The starting design is a nanobody (VHH) that lies against the strands of its target, large ribosomal subunit protein bL21 from Actinomycetota. All structures and outcomes here are computed, so statements about binding describe the quality of a predicted interface, untested by experiment.

Target sequence: MYAIVRSGGRQEKVAVGDTVVMDRQSAELGSNISLPALLVVENGKVTHDAATLSATKVTAEVVSHDRGPKIKIQHYRNKTGYKRRLGHRQELTTVRVTDIKVGK

Starting nanobody: QVQLQESGGGLVQAGGSLRLSCAASGGIDSLYTLAWFRQAPGKAREFAAGIFVRSGVTDYEDSVKGRFTISRDNAKNTMYLQMNSLKPEDTAVYYCAARGPGGFFRMRDAEHYAYWGKGTQVTVSS

Numbering is sequential along each chain and follows no antibody scheme. In CDR3, binder F105 and M107 form backbone hydrogen bonds with target V21 and T19. Binder F104 nestles among target S7, E12, V14, V20 and M22, and binder R106 forms a salt bridge with target D18. From CDR2, F52 rests on target T19, V21 and T94, while Y32 of CDR1 covers target V21, G68, P69 and L92. Each variant is made from, and compared with, the working design, meaning the best so far.

## Variant 1: R106Y

Binder R106, which pairs with target D18 and hydrogen-bonds to the backbone of target K13, becomes tyrosine. The variant is predicted to bind much more weakly. It cannot be placed reliably on the target, but a rigid ring probably fails to reproduce the polar contacts of the flexible arginine.

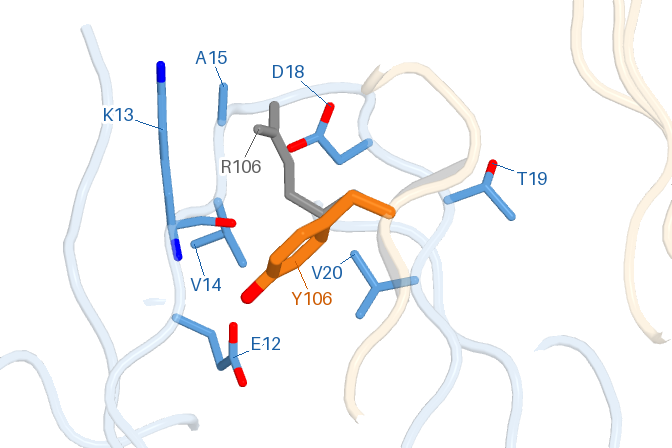
R106Y laid onto the earlier pose near target K13 and D18, with the old side chain gray, the new one orange and target residues blue. Each close-up shows one of several predicted models, with close polar atoms joined by dashes; some don't hold up in repeat predictions, and the text doesn't count them.

## Variant 2: F52W

Tryptophan replaces binder F52, whose ring lies on target T19, V21 and T94. The modelled interaction gets far weaker, and no dependable binding geometry emerges. The larger ring may not fit against these strands.

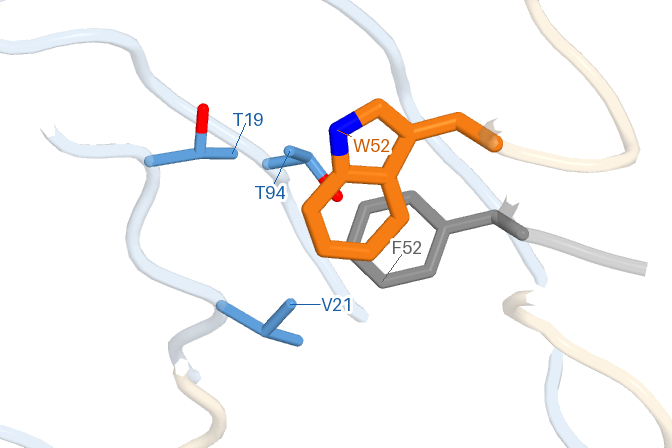
F52W beside target T19, V21 and T94.

## Variant 3: F105Y

Binder F105, which touches target V21 and bonds to its backbone, gains a hydroxyl. Predicted binding is about the same, and the change is not kept. Tyrosine preserves both contacts, as expected if the backbone and ring do the work here.

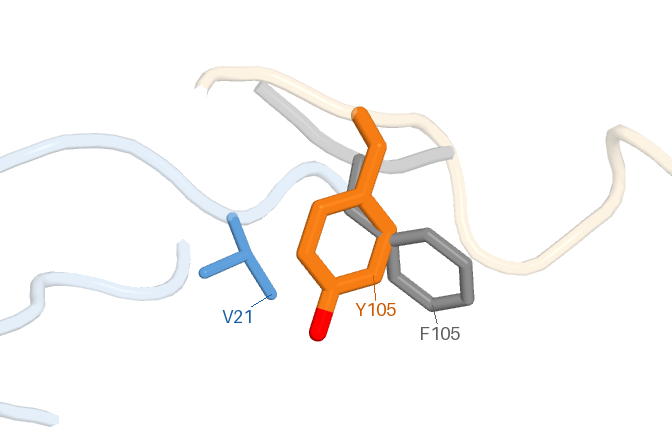
F105Y next to target V21.

## Variant 4: F105Y and M107I

F105Y, over target V21, is combined with isoleucine in place of binder M107, which leans on target T19. The modelled interaction holds steady, so the working design stays as it is. Both positions retain their backbone bonds and contacts. Isoleucine, hydrophobic and well suited to strands, appears to be an adequate substitute for methionine.

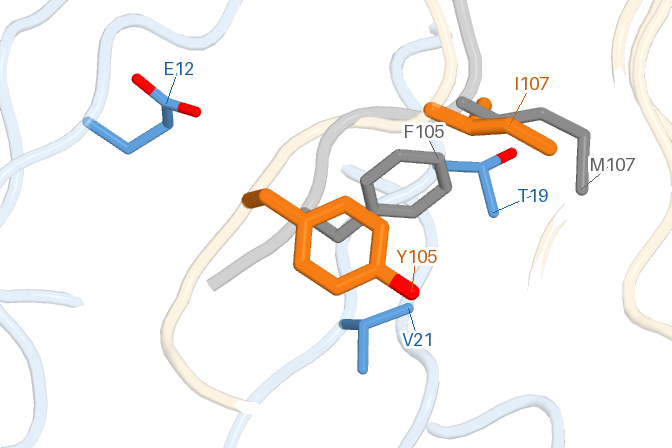
F105Y and M107I with target E12, T19 and V21.

## Variant 5: F105Y and R106Y

Tyrosines replace both binder F105, on target V21, and binder R106, the partner of target D18. This pair is predicted to bind far worse, with no trustworthy placement. Since R106Y alone behaves similarly and F105Y alone makes little difference, position 106 is the likely cause.

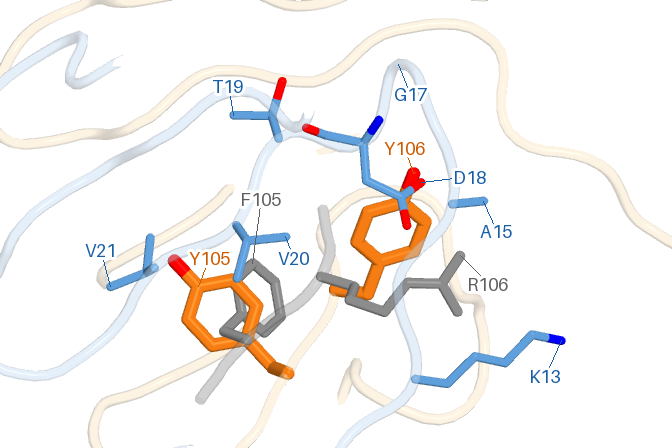
F105Y and R106Y laid onto the earlier pose near target K13, D18 and V21.

## Variant 6: M107R

Arginine takes the place of binder M107, which contacts target T19 and bonds to its backbone. Much weaker binding is predicted. The new contacts are uncertain, but a charged group may be costly to accommodate where a nonpolar side chain covered the target strand.

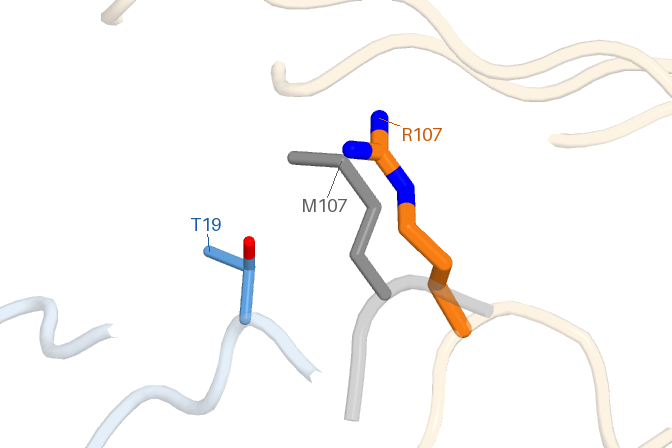
M107R near target T19.

## Variant 7: F52V

Binder F52, in contact with target T19, V21 and T94, becomes valine. The variant is predicted to bind much more tightly and becomes the working design. Valine only grazes target V21, D66 and T94, yet binder Y32 now reaches target D66 and binder F104 reaches target V5. Removing bulk may let the surrounding loops settle closer, which would also account for the result with tryptophan.

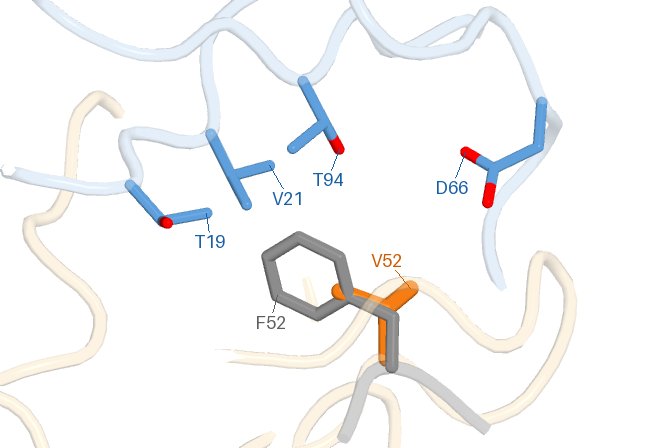
F52V among target T19, V21, D66 and T94.

## Variant 8: V52D

The new binder V52, lightly touching target V21, D66 and T94, is changed to aspartate. The modelled interaction becomes far weaker, and valine stays. No reliable complex is obtained. Small size is apparently not enough: a carboxylate here would probably be partly buried and repelled by target D66.

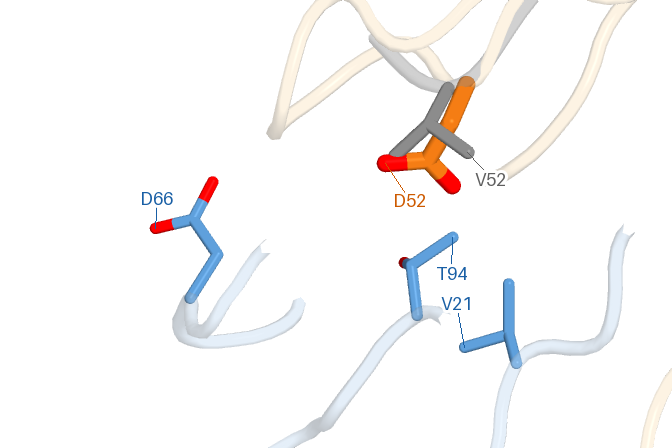
V52D with target V21, D66 and T94.

## Variant 9: G103Y and R108D

Binder G103, which skims target V21, M22 and D23, becomes tyrosine, and binder R108, at the fringe of target G17 and D18, becomes aspartate. The variant is predicted to bind worse and is dropped. The tyrosine gains a backbone bond with target D23 and contacts target Q90, but the aspartate sits near the like-charged target D18. Repulsion or the added bulk could be responsible.

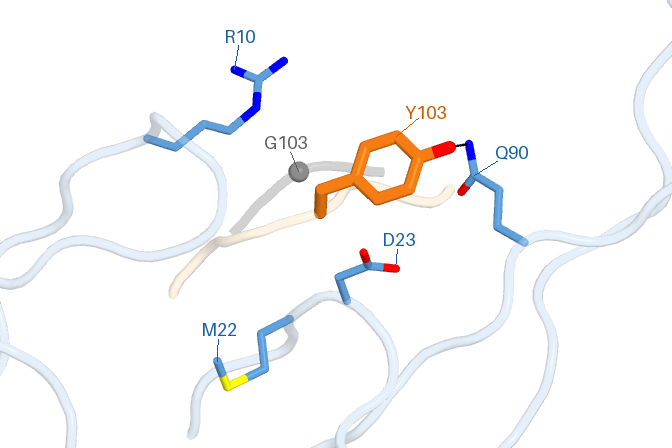
G103Y near target R10, M22, D23 and Q90.

## Variant 10: S55Y

In CDR2, S55 rests against target D66 and is replaced by tyrosine. Predicted binding weakens, so serine remains. The tyrosine touches target D66 and R67 and hydrogen-bonds to the backbone of the latter. These added contacts do not explain the loss.

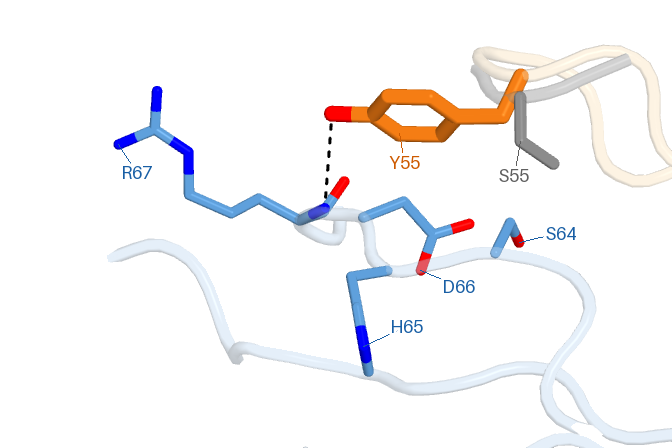
S55Y alongside target S64, H65, D66 and R67.

## Variant 11: M107H

Histidine is tried at binder M107, over target T19. The design is predicted to bind much worse, although the contact and backbone bond with that threonine both survive. The contacts thus give no explanation, but the results with isoleucine and arginine suggest that this site prefers a nonpolar, aliphatic side chain.

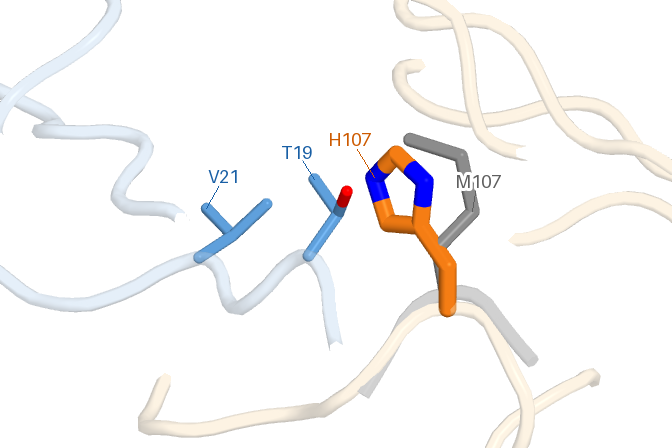
M107H beside target T19 and V21.

## Variant 12: D59Y and R108N

Binder D59, hydrogen-bonded to target T19, becomes tyrosine, while binder R108, just brushing target G17 and D18, becomes asparagine. The modelled interaction gets much weaker. The tyrosine trades the bond to target T19 for one to target S64, and the asparagine bonds to target D18. Elsewhere, binder Y32 loses target D66, and binder R54 loses its bond to the backbone of target R67. The nanobody may have shifted, though neither change can be singled out.

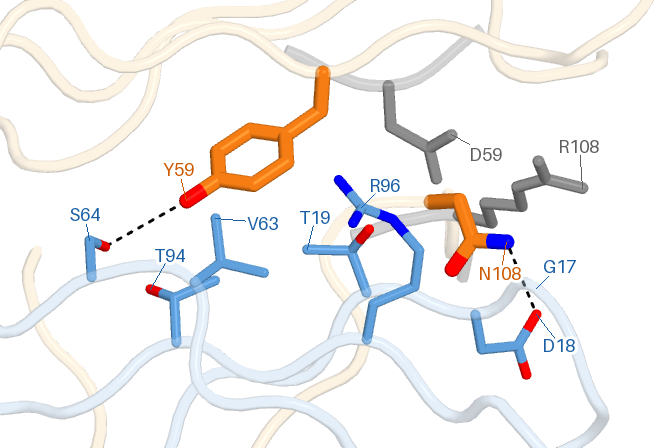
D59Y and R108N with target D18, T19, V63, S64 and T94.

## Variant 13: G102Q

Glutamine replaces binder G102, whose backbone hydrogen-bonds to target Q90. Predicted binding is essentially unchanged, and glycine is retained. The bond disappears, leaving only glancing contact with target I71 and Q90, which suggests that it contributes little.

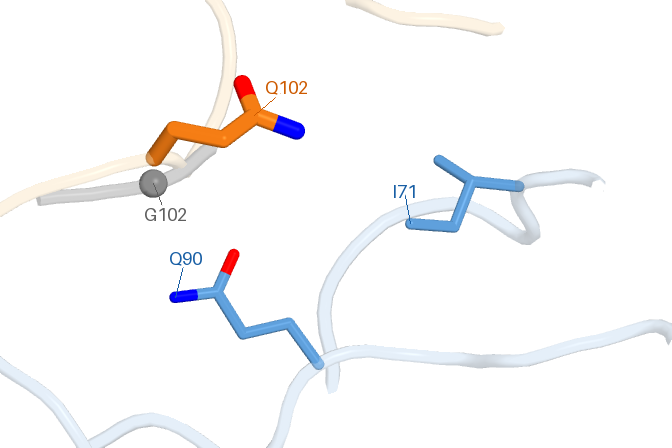
G102Q near target I71 and Q90.

## Variant 14: G103A and F105Y

Binder G103, in faint contact with target V21, M22 and D23, becomes alanine, and binder F105, on target V21, becomes tyrosine. The variant is predicted to bind better, and both changes join F52V in the working design. The alanine forms a backbone bond with target D23, the tyrosine keeps the old contacts, and binder P101 gains target L92. Alanine may steady the loop in a shape suited to backbone pairing, but it is not tested alone, so the gain belongs to the pair.

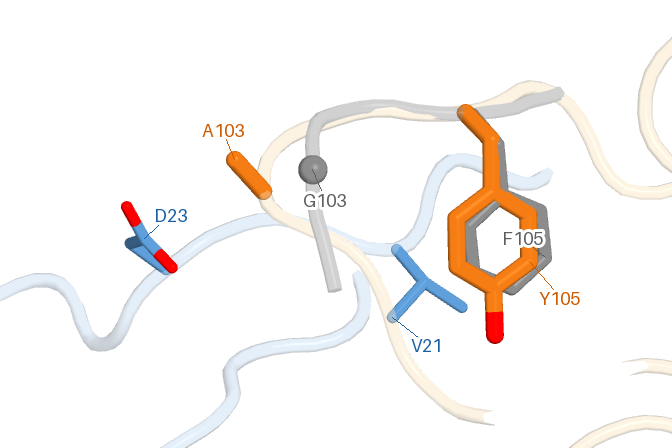
G103A and F105Y with target V21 and D23.

## Variant 15: D29L and Y32A

Leucine replaces binder D29, at the edge of target P69. Alanine replaces binder Y32, which spans target V21, G68, P69 and L92 and hydrogen-bonds to target D66. This variant is predicted to bind more weakly and is set aside. Both new residues only brush the target around P69, and binder P101 loses target L92. Loss of the broad aromatic contact is a plausible reason, although the leucine may contribute.

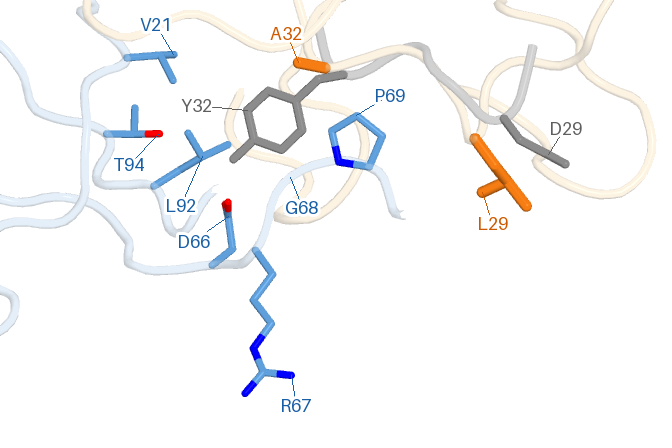
D29L and Y32A near target V21, D66, G68, P69 and L92.

## Variant 16: S30A and R106Q

Binder S30, scarcely in contact with target P69, becomes alanine, and binder R106, salt-bridged to target D18 but close to the positive target K13, becomes glutamine. The modelled interaction is about as strong as before, and neither change is adopted. Glutamine hydrogen-bonds to target D18 and the backbone of target K13. A flexible hydrogen-bond donor therefore seems sufficient here, even without a charge.

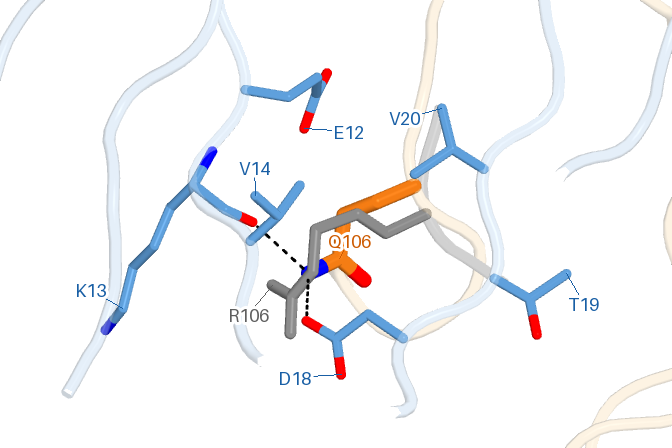
R106Q among target E12, K13, V14 and D18.

## Variant 17: D29K

Lysine reverses the charge of binder D29, which has only marginal contact with target P69. The variant is predicted to bind about equally well and is not carried forward. Lysine is just as peripheral, probably facing mostly solvent.

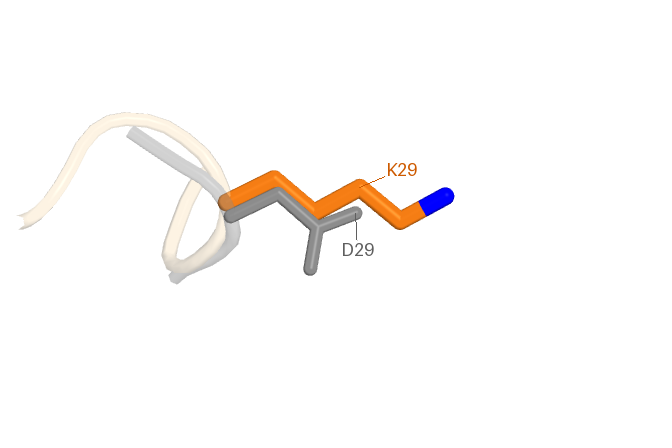
D29K, with no target residue close enough to be drawn.

## Variant 18: Y32F

Binder Y32 loses the hydroxyl that bonds to target D66. Predicted binding hardly moves, and tyrosine is kept. Phenylalanine gives up that bond and the contact with target P69 but still covers target V21, D66, G68 and L92, so the ring seems to matter more than the hydroxyl.

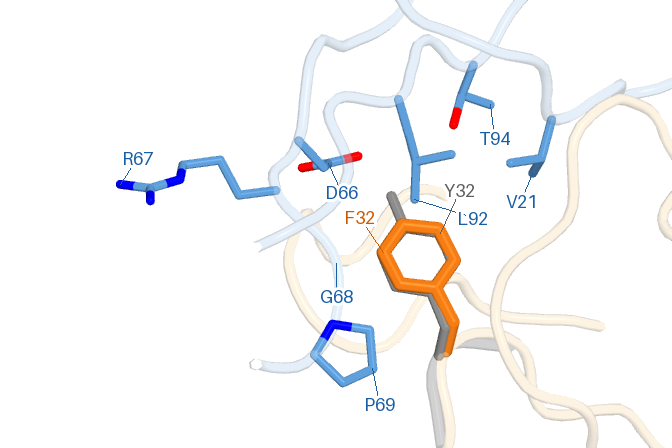
Y32F against target V21, D66, G68, P69 and L92.

## Variant 19: G102Y and H112N

Binder G102, loosely bordering target M22, D23, Q90 and L92, becomes tyrosine, and binder H112, just within reach of target E12, becomes asparagine. The modelled interaction stays level, leaving the working design in place. The asparagine hydrogen-bonds to target E12, the tyrosine merely skims target R10 and Q90, and binder A103 loses its backbone bond with target D23. Gains and losses may cancel.

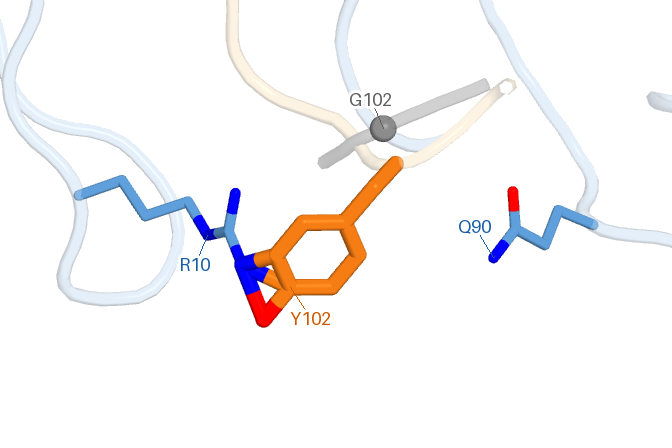
G102Y near target R10 and Q90.

## The resulting design and what the target favors

The best design overall is variant 14, which carries F52V, G103A and F105Y. It is predicted to bind much better than the starting nanobody, with moderate confidence in the modelled interface.

Final nanobody: QVQLQESGGGLVQAGGSLRLSCAASGGIDSLYTLAWFRQAPGKAREFAAGIVVRSGVTDYEDSVKGRFTISRDNAKNTMYLQMNSLKPEDTAVYYCAARGPGAFYRMRDAEHYAYWGKGTQVTVSS

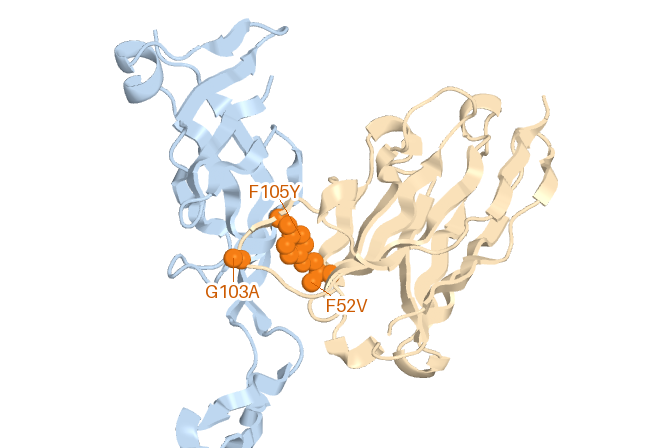
The whole final complex, with the target pale blue, the binder pale orange and side chains that differ from the start as orange spheres.

The predictions favor a CDR3 that pairs its backbone with the target strand, through binder positions 103, 105 and 107 opposite target D23, V21 and T19. Alanine at 103 with tyrosine at 105 is the best combination tried. Position 107 suits methionine or isoleucine, and 106 suits arginine or glutamine, flexible donors that reach target D18. Binder F104 fills a largely hydrophobic patch around target V5, V14, V20 and M22, though its importance is inferred from contacts alone.

Outside CDR3, the predictions favor a small nonpolar residue at binder position 52 and an aromatic ring at 32, while positions 29, 30 and 102 appear tolerant. They argue against bulky rings or a negative charge at 52, tyrosine at 55 or 106, and arginine or histidine at 107. The pairs G103Y with R108D, D59Y with R108N, and D29L with Y32A are also disfavored. In these models, the target rewards side chains that leave room for close backbone pairing more than larger ones that simply add contacts.